# Side-chain recognition between a minibinder and FliT

The target was the flagellar protein FliT from Opitutaceae bacterium TSB47.

Target sequence: MIQALEDLASEEDAAFAANDWTGLHDILDRKQVVLDGLMAHVVHHQNLISNVKLRARVAALRQQHASRNRRLDEIANHERQELSRLDQTRRNLIKVRDAYINSE

Starting minibinder: MERMRAFVHGYLAAREAGDDELSEDLEYLSSYAAFVIVASAGYEFLRNPTPETFEAYEAVIEEFRELL

The predicted pose of the binder on its target:
Amino acid sequence: MIQALEDLASEEDAAFAANDWTGLHDILDRKQVVLDGLMAHVVHHQNLISNVKLRARVAALRQQHASRNRRLDEIANHERQELSRLDQTRRNLIKVRDAYINSE
Amino acid sequence: MERMRAFVHGYLAAREAGDDELSEDLEYLSSYAAFVIVASAGYEFLRNPTPETFEAYEAVIEEFRELL
Repeated sequence: MIQALEDLASEEDAAFAANDWTGLHDILDRKQVVLDGLMAHVVHHQNLISNVKLRARVAALRQQHASRNRRLDEIANHERQELSRLDQTRRNLIKVRDAYINSE
Repeated sequence: MERMRAFVHGYLAAREAGDDELSEDLEYLSSYAAFVIVASAGYEFLRNPTPETFEAYEAVIEEFRELL
């Protein structure tokens, strides 16, 4: 299960570098399936990550995801600002058109 | 993501109630799942950028802020 998560993390890094947001969404769907299994196992056995090496691998995966999420948030906020600029431009053009029409 | 969200919410509720039987493994998995849920919402916004998809992304961040 942990190896599968590590393989998916590598796929995710490659897709992120390519700005493949649809592919990234698909990769996370596959990651969810693996994580559901891991969570069920931990609930049942309560010692899955008791091995120090296995715990370190999960911690690394969590840290990788945290770093990727920070980069994602920067991109998402930039895109949100671009949407606001385009909308403001559209509203300004409507005002110019309305002023022109009313002057006739 | 229904099962993952239920798992994370169960963990947060138990932590809020002061349950001292919560293992580090549950914390690691809950935090990891929270990052995955947030990332999924973020990728959804980037592949379909609308005010609504961004609001959904922000809502998920706030929902799981304690684990992020």

All structures and binding effects described here were predicted by computation, and none was measured in a laboratory.

## The second helix of the binder

The first candidate, Ser40→Ala, ranked about the same as the starting design, which stayed in place. Serine and alanine both only grazed the target's His25 and Leu28, so the hydroxyl apparently contributed little here. Elsewhere, binder Leu26 came to rest against target Val42.

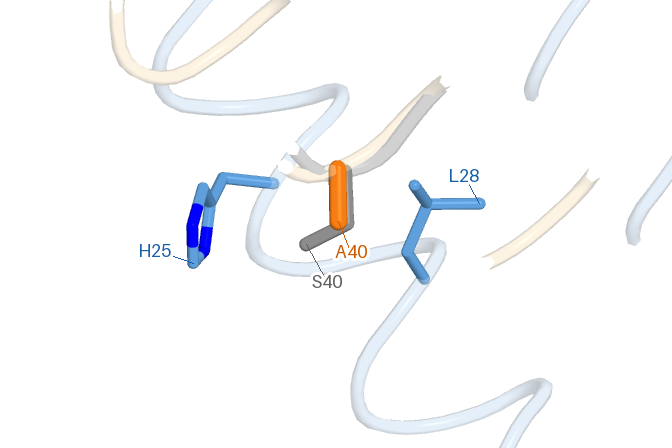
Ser40→Ala beside target His25 and Leu28, with the old side chain in gray, the new one in orange and target residues in blue. Here and below, any dashes link polar atoms that lie close in one sampled model; the text follows the consensus of the predictions, so the two can differ.

Tyr43→Trp ranked worse. The binder's tyrosine had lain among target Phe16, Trp21, Leu24, His25, Leu28 and Leu72, and had hydrogen-bonded to Glu12. Tryptophan kept the hydrophobic partners but lost His25 and Glu12. Its larger double ring probably fitted this pocket less well, despite new contacts made by binder Ala39 and Arg47.

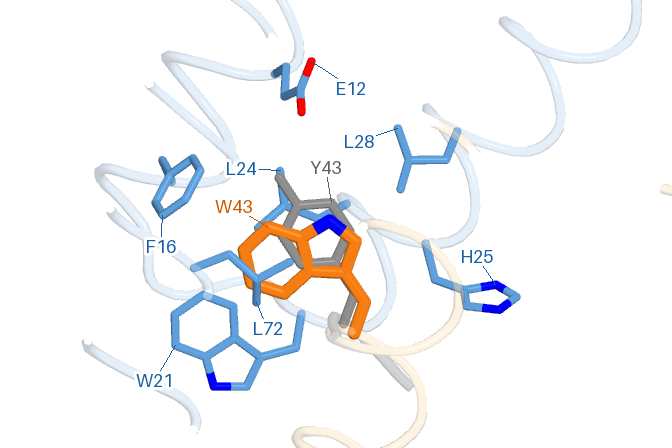
Tyr43→Trp among target Glu12, Phe16, Trp21, Leu24, His25, Leu28 and Leu72.

With Asp25→His/Phe45→Ile/Arg47→Thr, the design ranked far worse. Binder Asp25 had formed a salt bridge with target Arg55 and a hydrogen bond to the backbone of Ile49, in a loop. Near the other end of the same binder helix, Phe45 had covered target Ala76, Glu79, Arg80 and Leu83, while Arg47 lay against Trp21 and His25.

The altered binder docked differently, with its His25 at target Glu79, Ile45 at Met39 and Thr47 at Arg62. Weakening both ends of the helix may have dislodged it, though no single substitution could be blamed.

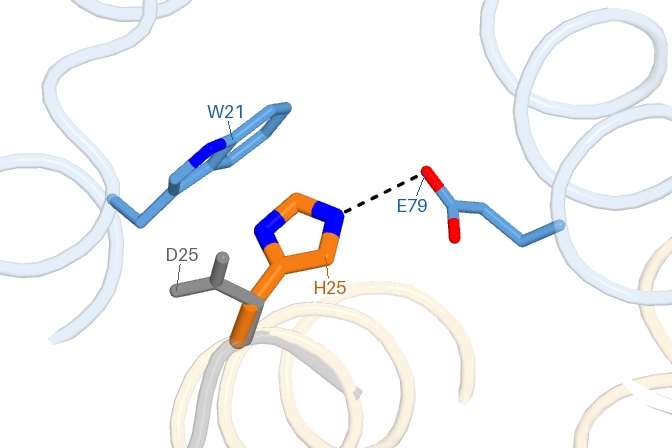
Asp25→His with target Trp21 and Glu79, the old binder superimposed on the new pose.

## The amino terminus and position 28

Met1→Glu left the ranking essentially unchanged and was not kept. The binder's methionine had leaned on target Gln32 and made a backbone hydrogen bond to it, whereas glutamate only brushed that residue. Chain ends are often mobile, which may explain why the loss mattered so little.

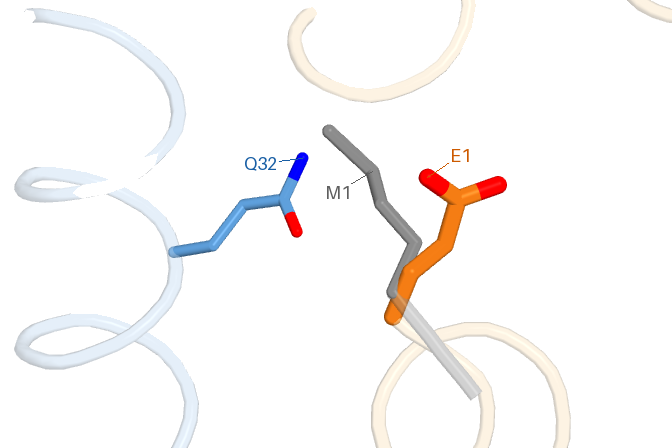
Met1→Glu next to target Gln32.

The candidate Met1→Leu/Tyr28→Val/Phe54→Arg ranked worse than the best design so far. Leucine largely let go of target Gln32, and binder position 28, in the second helix, traded target Arg62 for Val58. In the binder's third helix, Arg54 kept phenylalanine's contact with target Arg80 but lost Ala76. Placing two positive charges together may have been costly, even with a new salt bridge from binder Glu58 to Arg80, but the three effects could not be separated.

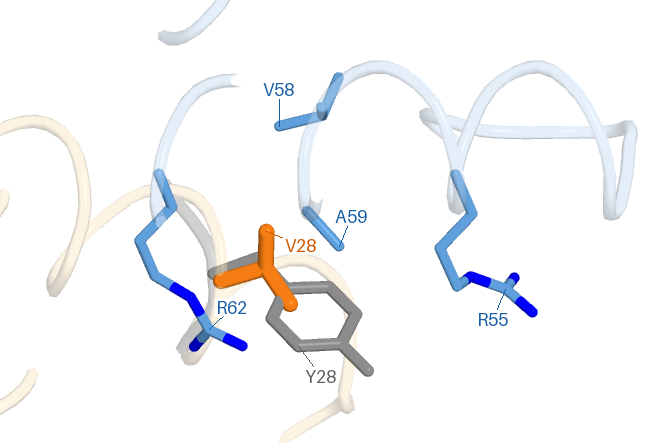
Tyr28→Val near target Arg55, Val58, Ala59 and Arg62.

## Around target Trp21 and Ala76

Glu44→Asp/Leu46→Phe/Phe54→Thr also ranked worse. Binder Asp44 hydrogen-bonded to target His25, which glutamate had hardly reached. Phe46 retained leucine's partners, target Trp21, Leu72, Ile75 and Glu79, and added Ala76, which the small Thr54 no longer touched.

Meanwhile, binder Tyr32, Tyr43 and Phe45 lost contact with target Arg62, His25 and Arg80, respectively. The local gains may therefore have come at the expense of the fit along the helix.

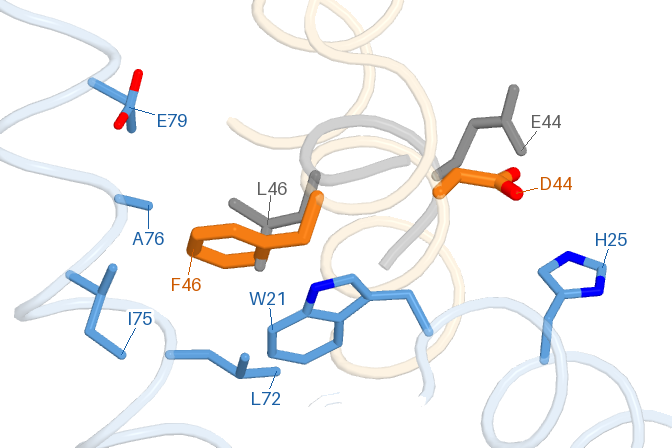
Leu46→Phe and Glu44→Asp with target Trp21, His25, Leu72, Ile75, Ala76 and Glu79.

## Beside target Val58

On its own, Tyr28→Val ranked better and became the best design so far. Where the binder's tyrosine had rested on target Arg62, valine nestled against Val58 and Ala59. A compact hydrophobic group plausibly suited these small nonpolar neighbors more than a long aromatic one did. The result also suggested that the earlier candidate containing Val28 had been held back by Leu1, Arg54 or their combination.

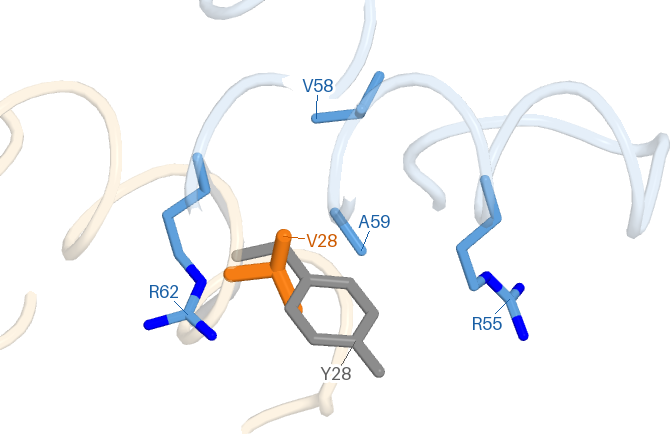
Tyr28→Val with target Arg55, Val58, Ala59 and Arg62.

## The aromatic face of the binder

Built on the Val28 design, Met1→Asn/Glu44→Met/Leu46→Trp ranked worse. Binder Asn1 only skimmed target Gln32 and Asp36, and Met44 settled against His25. Trp46 touched target Trp21, Ile75 and Ala76 but gave up leucine's contacts with Leu72 and Glu79.

Binder Phe45 also lost target Leu83, and binder Tyr57 lost its hydrogen bond to target Asp73. Both candidates with a ring at position 46 had thus disturbed neighboring contacts, hinting at limited room, although neither tested that substitution alone.

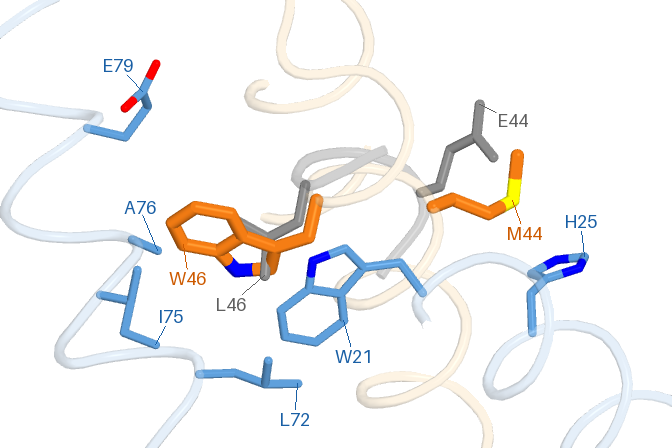
Leu46→Trp and Glu44→Met with target Trp21, His25, Leu72, Ile75, Ala76 and Glu79.

Phe35→Asp/Tyr43→Trp/Phe45→Arg ranked far worse. Binder Phe35 had spanned target Arg62, His65, Ala66 and Asn69. Aspartate formed a salt bridge with Arg62 and stayed against His65, but lost the rest. Binder Arg45 paired with target Asp73 and kept only Ala76 of the former patch, while Trp43 no longer reached target Phe16, Leu28 or Leu72.

The new ion pairs apparently could not replace broad nonpolar burial. Charged groups must shed water to pair, which often cancels much of their benefit.

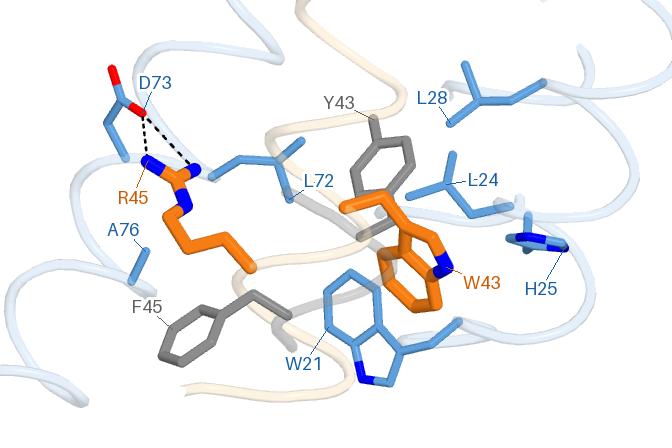
Tyr43→Trp and Phe45→Arg with target Trp21, Leu24, His25, Leu28, Leu72, Asp73 and Ala76.

## The rim and outer surface

The next candidate, Arg3→Gly/Glu21→Arg/Ala41→Arg, ranked better, and all three substitutions were carried forward. In the binder's first helix, glycine gave up most of arginine's contact with target Asp36. Binder positions 21, in a loop, and 41, in the second helix, had no persistent target partner before or after.

Elsewhere, binder Met1 reached target Leu28 and binder Ser40 hydrogen-bonded to target His25. Binder Val28 drew back from target Ala59, Arg47 left target Trp21, and Tyr43 lost its bond to target Glu12. These mixed shifts did not explain the improvement, nor show which substitution was responsible.

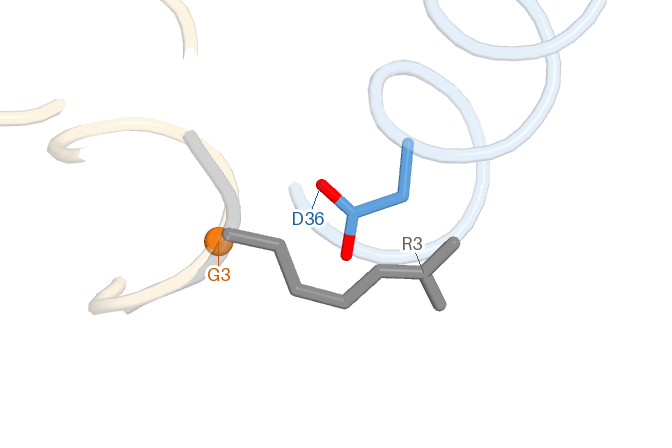
Arg3→Gly beside target Asp36.

## Along target Leu28 and Leu35

Tyr43→Arg ranked worse than this new best design. The binder's arginine stayed near target Trp21 and Leu24 and hydrogen-bonded to His25, but lost Phe16, Leu28 and Leu72. Binder Ser40 and Arg47 also parted from target His25. A flexible, charged chain was probably a poor filler for this mostly nonpolar pocket. Together with the tryptophan result, this suggested that both size and chemistry mattered.

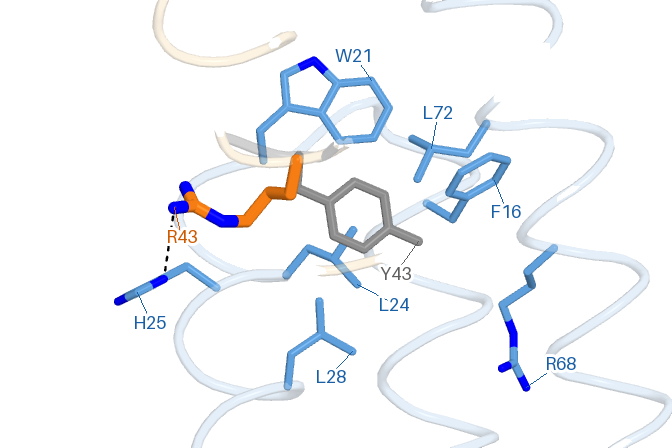
Tyr43→Arg among target Phe16, Trp21, Leu24, His25, Leu28, Arg68 and Leu72.

The ranking was far worse for Glu27→Arg/Val28→Arg/Phe35→His. The binder adopted another orientation, in which its position 27 still lacked a lasting partner. Binder Arg28 hydrogen-bonded to target Thr22, far from valine's site, and His35 left the Arg62 to Asn69 patch for target Leu28 and Asp29. In the original orientation, the added arginines would have sat near target Arg55 and Arg62, so charge repulsion may have contributed.

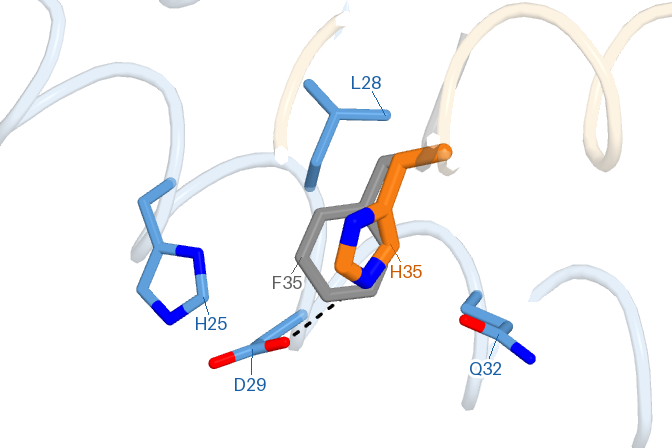
Phe35→His with target His25, Leu28, Asp29 and Gln32, the old binder overlaid on the new pose.

Met4→Phe, in the binder's first helix, ranked worse. Phenylalanine kept methionine's contacts with target Gln32, Leu35 and Met39 and added Asp36. However, binder Met1 lost target Leu28 and its backbone bond to Gln32. The rigid ring may have nudged the helix outward where flexible methionine could adapt, so touching more of the target brought no advantage.

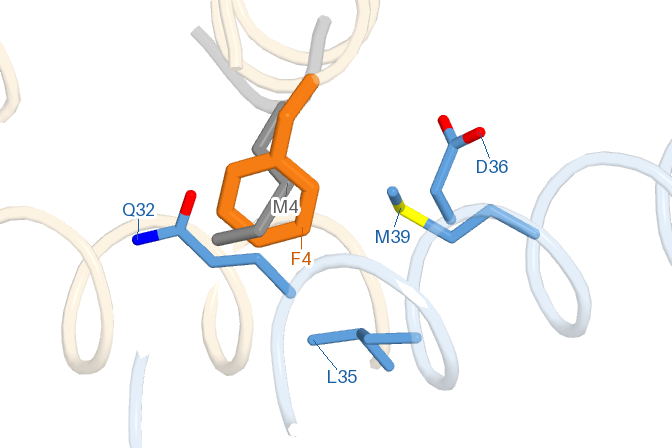
Met4→Phe against target Gln32, Leu35, Asp36 and Met39.

Phe35→Asn/Ser40→Tyr/Phe54→Arg ranked about level with the best design so far and was not adopted. Binder Asn35 lost target Arg62 but remained against His65 and Ala66, hydrogen-bonding to His65 and Asn69. Binder Tyr40 spread over target His25, Leu28 and Asp29, forming a hydrogen bond to the last, while Arg54 again lacked target Ala76. Gains at position 40 may have balanced losses elsewhere. In this combination, at least, position 35 did not need a ring.

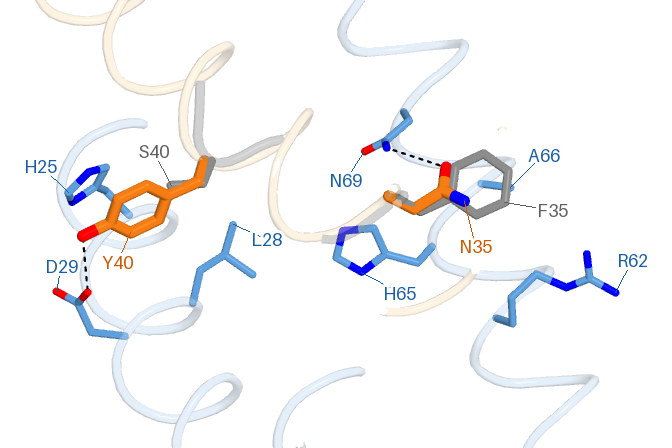
Phe35→Asn and Ser40→Tyr with target His25, Leu28, Asp29, Arg62, His65, Ala66 and Asn69.

## Near the target loop

Leu26→Gln/Leu29→Ile/Arg47→Tyr ranked worse. Binder Leu26 had rested on target Val42, which polar glutamine only grazed. Binder Ile29 kept target Leu38 and Met39 but exchanged Val42 for Leu48, and Tyr47 met target Thr22 instead of His25. Uncovering Val42 from two sides was a plausible cost, though the change at position 47 could also have mattered.

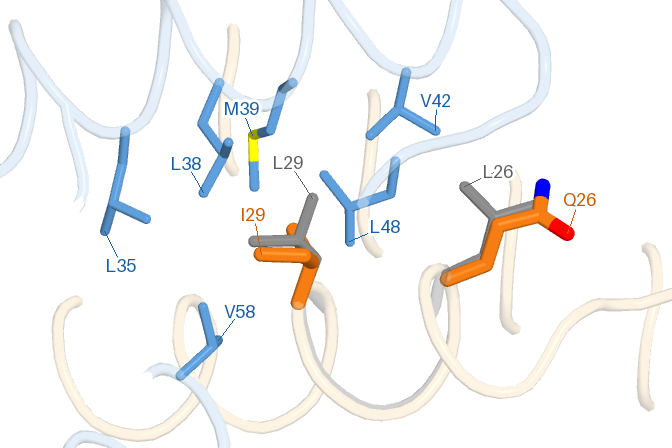
Leu29→Ile and Leu26→Gln with target Leu35, Leu38, Met39, Val42, Leu48 and Val58.

Asp25→Asn/Tyr32→Lys/Arg47→Met ranked far worse. Binder Asp25 had paired with target Arg55 and accepted backbone hydrogen bonds from Leu48 and Ile49. Binder Tyr32 had sat among target Lys31, Leu35, Leu61, Arg62 and His65, an unwelcoming setting for a positive charge.

The binder now lay roughly end for end, with Asn25 at target Trp21, Lys32 paired with Glu12, and Met47 against Arg55, Val58 and Ala59. Both candidates that replaced Asp25 had docked differently, suggesting that it helped orient the helix, although both also replaced Arg47 and an aromatic residue.

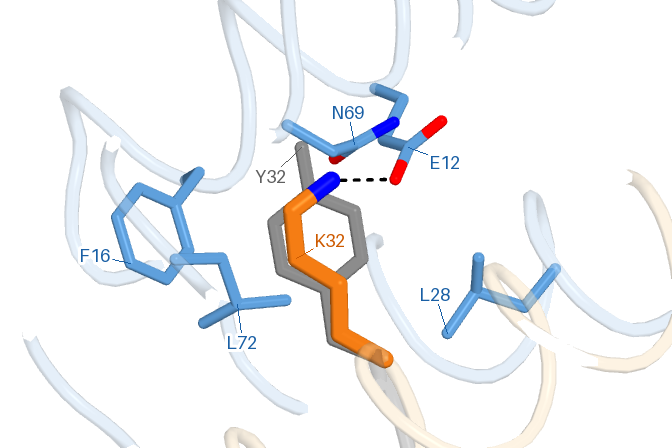
Tyr32→Lys with target Glu12, Phe16, Leu28, Asn69 and Leu72, the old binder superimposed on the new pose.

## The complex as a whole

The best design overall carried Arg3→Gly/Glu21→Arg/Tyr28→Val/Ala41→Arg. It ranked better than the starting design, and its interface was predicted with confidence.

Final minibinder: MEGMRAFVHGYLAAREAGDDRLSEDLEVLSSYAAFVIVASRGYEFLRNPTPETFEAYEAVIEEFRELL

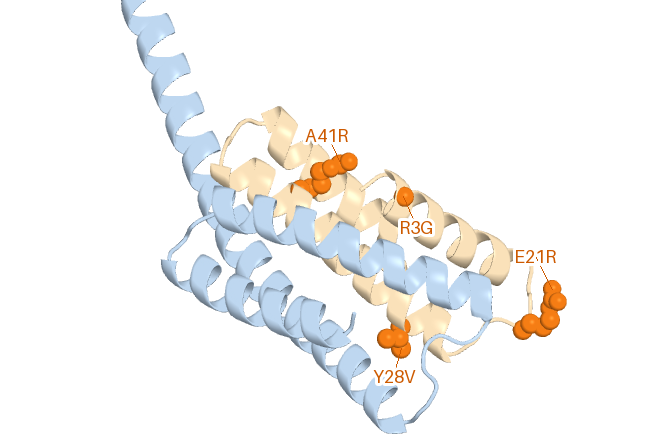
The final complex, with the target in pale blue, the binder in pale orange and side chains that differ from the start as orange spheres.

## What FliT wanted from a binder

The predictions favored a long binder helix presenting a well-fitted, largely nonpolar face. Single substitutions gave the firmest guidance: tyrosine over tryptophan or arginine at binder position 43, compact valine over tyrosine at 28, and flexible methionine over phenylalanine at 4.

Combined substitutions, less conclusively, favored keeping the binder's acidic Asp25 beside target Arg55 and the loop, leucines at 26 and 29 over target Val42, and Tyr32 between target Leu35 and His65. They also supported Phe45, Leu46 and Phe54 along the target helix from Leu72 to Leu83. Binder Phe7 and Tyr57 added contacts but were never varied. Position 35 accepted asparagine in one combination, and positions 1 and 40 tolerated some change.

The predictions disfavored enlarging side chains that already fitted, trading aromatic burial for salt bridges, and altering several anchoring residues together. New contacts alone were a poor guide, since they often came with losses elsewhere along the interface.